# Reading an antibody interface on a bacterial iron-sulfur subunit

The surface this antibody covers is a patchwork of loops and short strands, with charged side chains set among small and nonpolar ones. It belongs to the bacterial ubiquinol-cytochrome C reductase iron-sulfur subunit.

Target sequence: MGLKTVVYFLPRPPKKVFVKAEELPPAGTLKVKEEFFMVRPSDGHLRILSRRCPHLGCTVNYSSGEDLFICPCHQSRFALTGAYLSGPAKKDLVKIKWEKVEGGIILEIPG

Starting antibody Fv: VH: QVQLVQSGAEVKKPGASVKVSCKASGYTFTAHIINWVRQAPRQGLEWMGMIDPTDGDTRYAQKFKDRVTMTRDTSTSTVYMELSSLRSEDTAVYYCAREEVLRKYVSTPVYWGQGTLVTVSS VL: DIVMTQTPLSLSVTPGQPASISCRSSESLLASDGGSFLYWYLHKPGQPPQLLIYLASNRFSGVPDRFSGSGSGTDFTLKISRVEAEDVGVYYCMQNKKSPRTFGGGTKVEIK

The two are predicted to dock like this:
């Protein structure tokens, strides 16, 4: 008789990311990064949204034809505010907090 | 059909506060930013601020920053604008207006409430 | 704040004749893609404002093609090729390049 091994999913620590000022989106644009969207409305207020789908953690994409964020795995749809619209996710995209620093911004991606 | 239905007209004395409600229907409430715009008699339109209903984040015109508070209640799909320390100059029709994305990240108010007259008189 | 200056303050127009309204901003409204963060609204009596033109020159859905916008940067024009009775009201330009959003002072259009 062998021992059974119990596997645990360990929590990931938050990850800090630096974004250079030159890499920030101009007003009225969006930039897609590996783990987050950067949305800057014409008024200049920067919004950073996690690309991790709340359903199963797939990477959410931006659809320029629909001006929506759409998860490719099960087609959950989100507004540009990050608000859940439809699909199995049933939760908003996470808004990532950021702070202004010399030369750019620091943001913290949750674990 | 998108609708924004505002609370009724109010009469206030100088120094009081007013809280105007705007109930949204016909769409996903948290998907669109709500603006507040006013028009005093014989004057032009004046933007007061906006609220992101996903988390209640707000941006106010500096002129109103110390006197205005915008809030929302997601359970009733309603936004509120409260203006304190009222003066006669605050007599105006107050509008809530839903932000629309027109092209990519370009957006502006398109769907407006019917307006709420607030009269401030001594 | 970006100051928006409209001229004229009012127009009295014979039905079927053209009208032209000017808007000047105190700062450039250029976007990174070459458009301008400039919008035209019509405020008819007893109604909320309605959007006519976005990004200086694009007609909003359902707006008649007699309305056209032009200009870039700081100088903008709204034209009505043939004014009709339903066009009466106050026209406003608005910018949203910079917070706070600001409107022009308005141009009242009437039929004579």
């Amino acid at each position: 008789m062998g021992l059974k091994t119990v596997v645990y999913f360990l929590p990931r620590p938050p990850k800090k990311v630096f974004v250079k000022a030159e890499e920030l989106p101009p007003a009225g644009t969006l930039k897609v990064k590996e783990e987050f969207f950067m949305v800057r409305p014409s008024d200049g207020h920067l919004r950073i949204l996690s690309r991790r789908c709340p359903h199963l953690g797939c990477t959410v994409n931006y659809s320029s034809g629909e001006d929506l964020f759409i998860c490719p795995c099960h087609q959950s749809r989100f507004a540009l505010t990050g608000a859940y619209l439809s699909g199995p996710a049933k939760k908003d995209l996470v808004k990532i907090k950021w702070e202004k620093v010399e030369g750019g911004i620091i943001l913290e991606i949750p674990g | 059909q998108v609708q924004l239905v505002q609370s009724g007209a109010e009469v206030k004395k100088p120094g009081a506060s007013v809280k105007v409600s705007c109930k949204a229907s016909g769409y996903t409430f948290t998907a669109h930013i709500i603006n507040w715009v006013r028009q005093a008699p014989r004057q032009g339109l004046e933007w007061m601020g906006m609220i992101d209903p996903t988390d209640g984040d707000t941006r106010y015109a500096q002129k109103f920053k110390d006197r205005v508070t915008m809030t929302r209640d997601t359970s009733t799909s309603t936004v509120y604008m409260e203006l304190s320390s009222l003066r006669s100059e605050d007599t105006a029709v107050y509008y809530c207006a839903r932000e629309e994305v027109l092209r990519k990240y370009v957006s502006t108010p398109v769907y407006w409430g019917q307006g709420t007259l607030v009269t401030v008189s001594s | 704040d970006i100051v928006m200056t409209q001229t004229p303050l009012s127009l009295s127009v014979t039905p079927g004749q053209p009208a032209s309204i000017s808007c000047r901003s105190s700062e450039s409204l250029l976007a990174s893609d070459g458009g301008s963060f400039l919008y035209w609204y019509l405020h008819k009596p007893g109604q909320p404002p309605q959007l006519l033109i976005y990004l200086a020159s694009n007609r909003f859905s359902g707006v008649p093609d007699r309305f056209s916008g032009s200009g870039s940067g700081t100088d903008f024009t709204l034209k009505i090729s043939r004014v009709e009775a339903e066009d009466v009201g106050v026209y406003y330009c608005m910018q949203n390049k910079k917070s706070p959003r600001t409107f022009g002072g308005g141009t009242k259009v009437e039929i004579k």

All structures and outcomes here are computed, and none is measured in an assay. Residues are numbered sequentially along each chain, without an antibody numbering scheme. Each trial is compared with the parent, the best design so far.

## 1. Heavy-chain T30K

Should heavy-chain T30K be considered a predicted gain-of-binding mutation?

Prediction: Yes, it gains binding.

This CDR-H1 position keeps its backbone hydrogen bond to target T81, and the long, positive lysine adds a salt bridge to target D92. That pairing plausibly outweighs the loss of a hydrogen bond between heavy-chain T54 and target K95. T30K joins the parent.

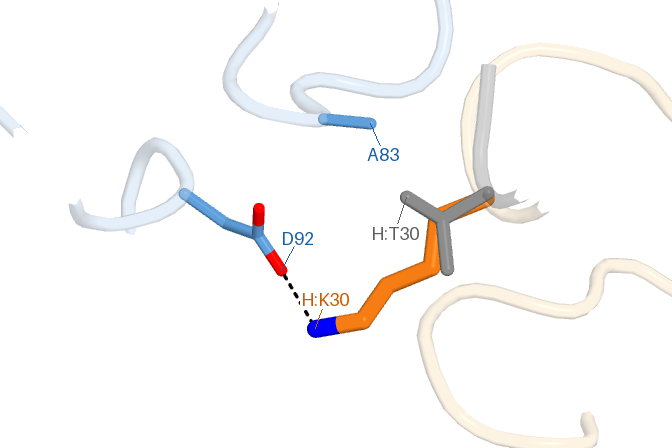
Heavy-chain T30K, with the old side chain in gray, the new one in orange, and target A83 and D92 in blue. Dashes in these pictures mark polar contacts in a single prediction; only those that persist from model to model count as bonds in the text.

## 2. Heavy-chain Y105D

What is the expected effect of heavy-chain Y105D?

Prediction: It is expected to diminish binding.

The CDR-H3 tyrosine rests against target G28, T29, L30 and Y62. Aspartate keeps the first two, shifts toward target V39, R40 and P41, and hydrogen-bonds to the R40 backbone. Burying a charge on this partly nonpolar surface may cost more than that bond returns. The parent stays.

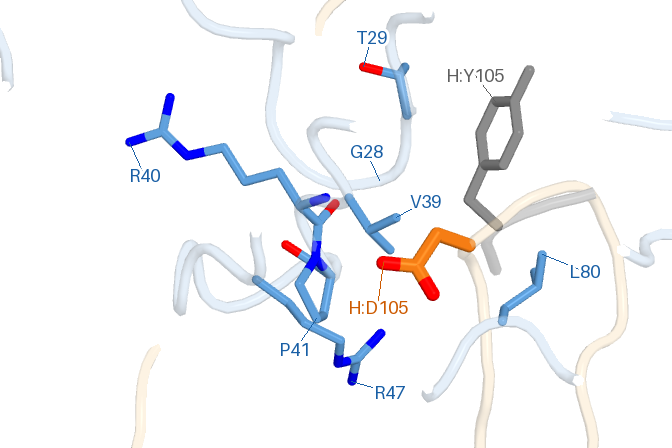
Heavy-chain Y105D with target G28, T29, V39, R40 and P41.

## 3. Heavy-chain T54V and light-chain F37Y

Do heavy-chain T54V and light-chain F37Y make the modelled association less stable?

Prediction: Yes, it becomes less stable.

In CDR-H2, valine sits closer to target T81 and A83 than threonine does. In CDR-L1, however, tyrosine gives up phenylalanine's contact with target S42, and light-chain N96 loses backbone hydrogen bonds to target S42 and D43. The light-chain disturbance could explain the loss, but neither mutation is tested alone. Both are dropped.

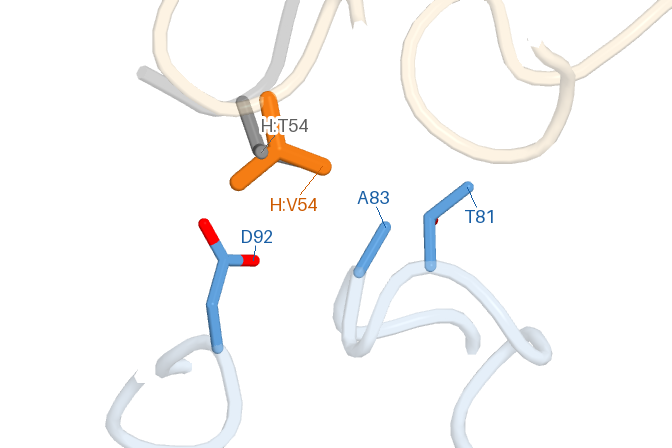
Heavy-chain T54V with target T81, A83 and D92.

## 4. Heavy-chain R59G

Does predicted binding get worse or better with heavy-chain R59G?

Prediction: Worse, most likely.

This CDR-H2 arginine lies against target H45 and hydrogen-bonds to it. Glycine has no side chain to do either, and light-chain contacts with target P26 and S42 also slip. Heavy-chain M50 now meets target H45, apparently without making up the difference. The parent keeps arginine.

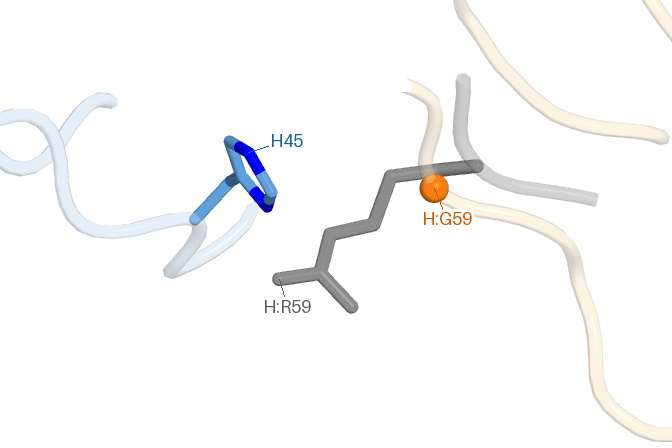
Heavy-chain R59G with target H45.

## 5. Heavy-chain K104R and light-chain R101Y

Should heavy-chain K104R with light-chain R101Y count as a predicted gain in binding?

Prediction: No, the pair loses binding.

The new CDR-H3 arginine makes a backbone hydrogen bond to target D67, which lysine only brushes. The CDR-L3 tyrosine cannot keep arginine's salt bridge to target D43, and light-chain N96 loses its hydrogen bonds to target S42. Those polar losses are a likely cause, though the mutations are not separated. Neither is kept.

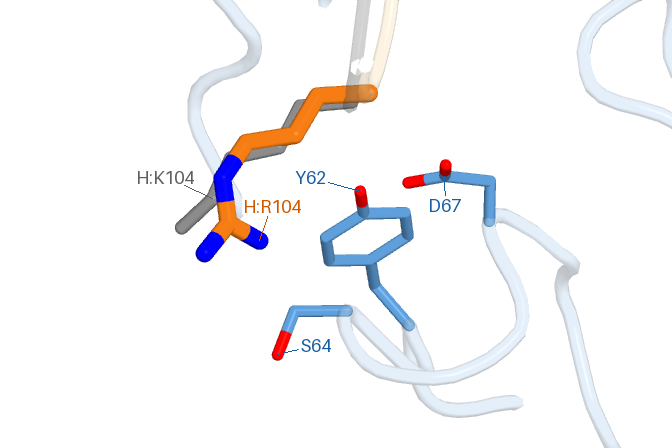
Heavy-chain K104R with target Y62, S64 and D67.

## 6. Heavy-chain D55E and light-chain N96F

What effect should we expect from heavy-chain D55E with light-chain N96F?

Prediction: They are expected to diminish binding greatly.

Glutamate, one carbon longer than the CDR-H2 aspartate, loses the salt bridge to target K95. In CDR-L3, phenylalanine keeps a backbone hydrogen bond to target S42 but loses asparagine's other bonds to S42 and D43. Salt bridges from heavy-chain D52 and light-chain R101 also vanish. Disrupting two polar patches at once may explain the size of the drop. The parent stands.

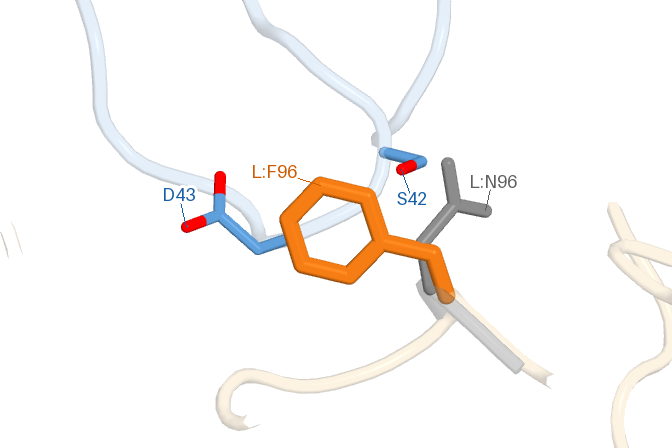
Light-chain N96F with target S42 and D43.

## 7. Heavy-chain I33V and Y105L

Do heavy-chain I33V and Y105L destabilize the modelled complex?

Prediction: No, stability is about the same.

Position 33 in CDR-H1 only grazes the target with either side chain. Leucine at 105 retains tyrosine's contacts with target G28, T29 and L30, exchanging Y62 for V39 and L80. This suggests that the patch does not require an aromatic ring. Neither mutation is carried forward.

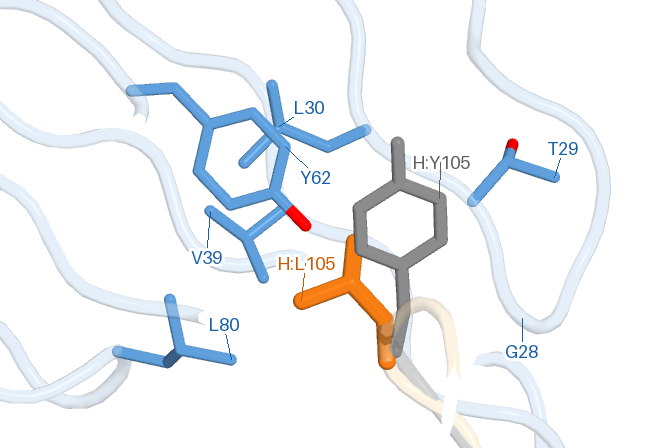
Heavy-chain Y105L with target G28, T29, L30, V39, Y62 and L80.

## 8. Heavy-chain A31K

Is binding predicted to be worse or better with heavy-chain A31K?

Prediction: Far worse, most likely.

This CDR-H1 alanine lightly touches target A79, T81, A83 and L85. With lysine, no reliable bound arrangement emerges, so there are no new contacts to interpret. A long side chain may simply lack room. Alanine stays.

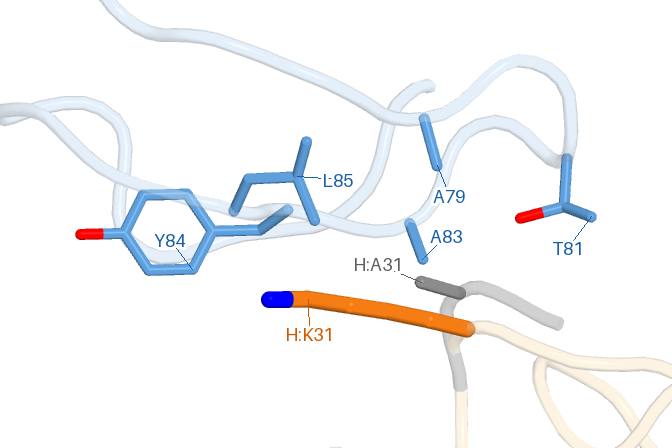
Heavy-chain A31K with target A79, T81, A83, Y84 and L85.

## 9. Heavy-chain D55W

Is heavy-chain D55W a predicted gain-of-binding mutation?

Prediction: No, the effect is neutral.

Tryptophan gives up aspartate's salt bridge to target K95, and heavy-chain D52 loses its own. In return, the broad ring lies across target R47, L49 and K95. Added packing seems to balance lost charge pairing, and the parent is unchanged.

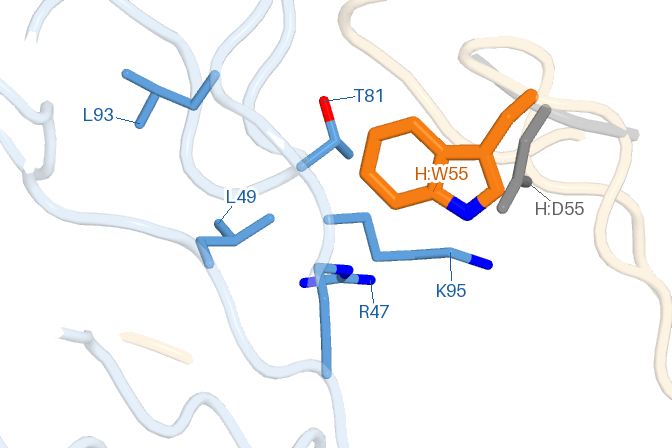
Heavy-chain D55W with target R47, L49 and K95.

## 10. Light-chain S99H

How is light-chain S99H expected to affect binding?

Prediction: It is expected to diminish binding sharply.

The CDR-L3 serine hardly reaches target D43, whereas histidine presses against it and forms a hydrogen bond. These contacts look favorable and do not explain the result. The mutation is dropped.

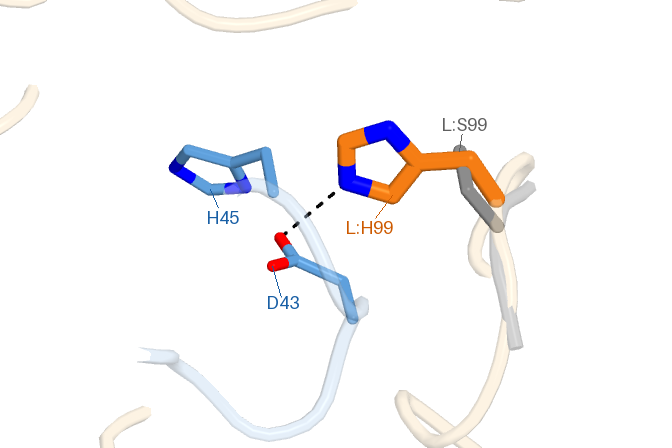
Light-chain S99H with target D43 and H45.

## 11. Heavy-chain K104R and light-chain S99I

Do heavy-chain K104R and light-chain S99I make the modelled association less stable?

Prediction: No, it becomes more stable.

Isoleucine settles against target D43, which serine only skims. Arginine, like lysine, stays loosely near target Y62, D67 and L80. Meanwhile, heavy-chain D52 loses its salt bridge to target K95, and light-chain N96 and R101 lose polar links to target D43. The contacts do not readily explain the gain, and neither mutation can be credited alone. Both join the parent.

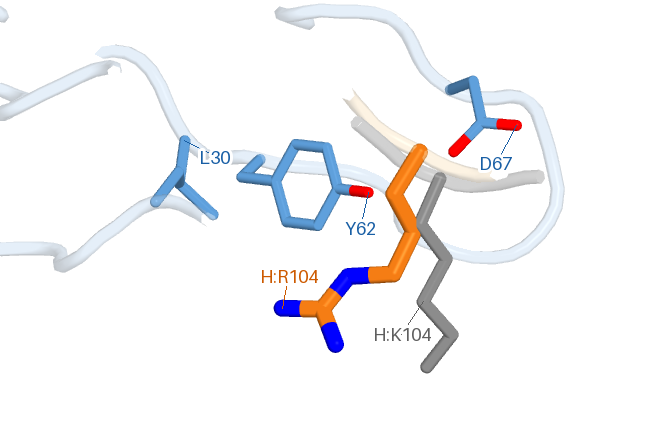
Heavy-chain K104R with target L30, Y62 and D67.

## 12. Heavy-chain V101M and light-chain S32A

Does computed binding get worse or better with heavy-chain V101M and light-chain S32A?

Prediction: Most likely neither.

Methionine in CDR-H3 meets target L80 as valine does, and alanine in CDR-L1 meets target P26 as serine does. Each seems to fill the old role, and added contacts from heavy-chain V106 and light-chain F37 to target G28 bring no evident benefit. The parent stays.

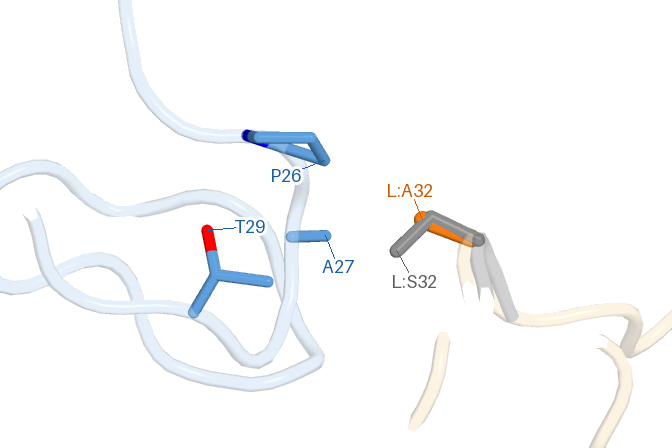
Light-chain S32A with target P26, A27 and T29.

## 13. Heavy-chain A31L

Should heavy-chain A31L be considered a predicted gain in binding?

Prediction: No, it loses a great deal of binding.

Replacing the alanine beside target A79, T81, A83 and L85 again leaves the antibody without a dependable placement. Charged lysine and nonpolar leucine fare alike, which points to size as the problem. The parent keeps alanine.

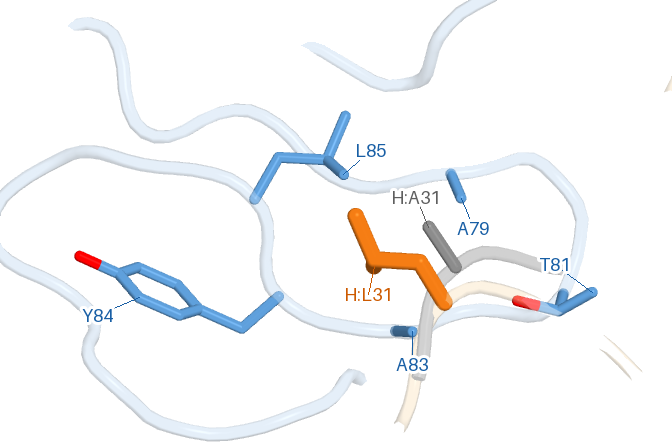
Heavy-chain A31L with target A79, T81, A83, Y84 and L85.

## 14. Heavy-chain K30V

What is the expected effect of heavy-chain K30V?

Prediction: It is expected to diminish binding severely.

Valine cannot form lysine's salt bridge to target D92, and the complex is no longer modelled with confidence. The starting threonine also lacks that bridge yet holds its place, so losing polarity here may matter too. Lysine stays.

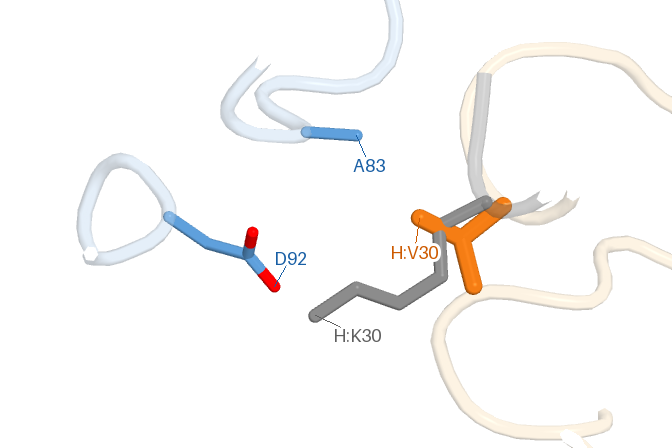
Heavy-chain K30V with target A83 and D92.

## 15. Heavy-chain Y105A

Does heavy-chain Y105A make the modelled association less stable?

Prediction: No, it becomes more stable.

In this parent, tyrosine contacts target G28, L30, V39 and L80. Alanine nestles against target G28 and T29 and forms a backbone-to-backbone hydrogen bond with G28. A small, uncharged side chain may let the loop approach more closely, without aspartate's burial cost. Elsewhere, heavy-chain D52 regains its salt bridge to target K95, while heavy-chain D57 trades its bridge to K95 for a hydrogen bond to target H45. Y105A is kept.

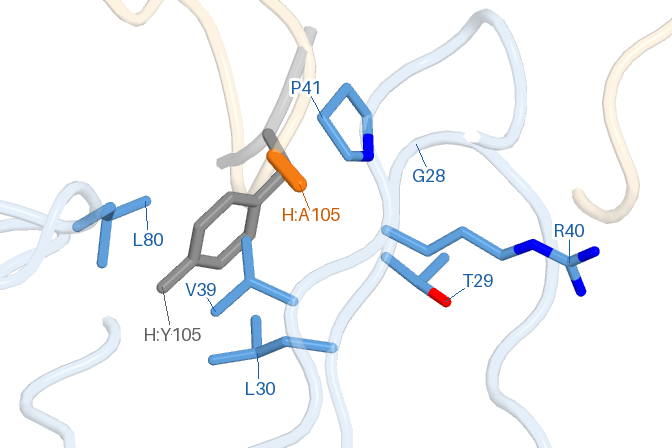
Heavy-chain Y105A with target G28, T29, L30, V39 and L80.

## The resulting design

The best design carries heavy-chain T30K, K104R and Y105A with light-chain S99I. It is predicted to bind far better than the start, and its interface is modelled confidently.

Final sequence: VH: QVQLVQSGAEVKKPGASVKVSCKASGYTFKAHIINWVRQAPRQGLEWMGMIDPTDGDTRYAQKFKDRVTMTRDTSTSTVYMELSSLRSEDTAVYYCAREEVLRRAVSTPVYWGQGTLVTVSS VL: DIVMTQTPLSLSVTPGQPASISCRSSESLLASDGGSFLYWYLHKPGQPPQLLIYLASNRFSGVPDRFSGSGSGTDFTLKISRVEAEDVGVYYCMQNKKIPRTFGGGTKVEIK

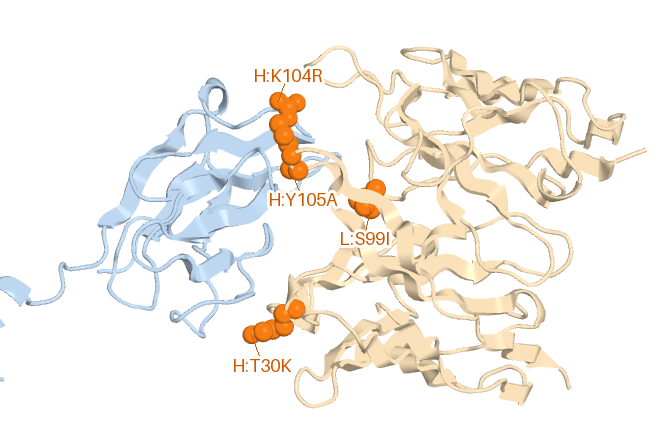
The whole final complex, with the target in pale blue, the binder in pale orange and side chains that differ from the start as orange spheres.

## What this target wants

The predictions favor charge pairing at several sites: heavy-chain K30 with target D92, heavy-chain D52 and D55 with target K95, and heavy-chain R59 with target D43, alongside H45. At heavy-chain 55, tryptophan's packing is an even trade.

In heavy-chain CDR-H3, they favor a small, uncharged residue at 105 against target G28 and T29, and accept either valine or methionine at 101 against target L80. Around target S42 and D43, the preferred light-chain set is aromatic F37, hydrogen-bonding N96, nonpolar I99 and positive R101, although that evidence comes mostly from paired mutations.

The predictions argue against bulk at heavy-chain 31, valine at heavy-chain 30, glycine at heavy-chain 59, aspartate at heavy-chain 105 and histidine at light-chain 99.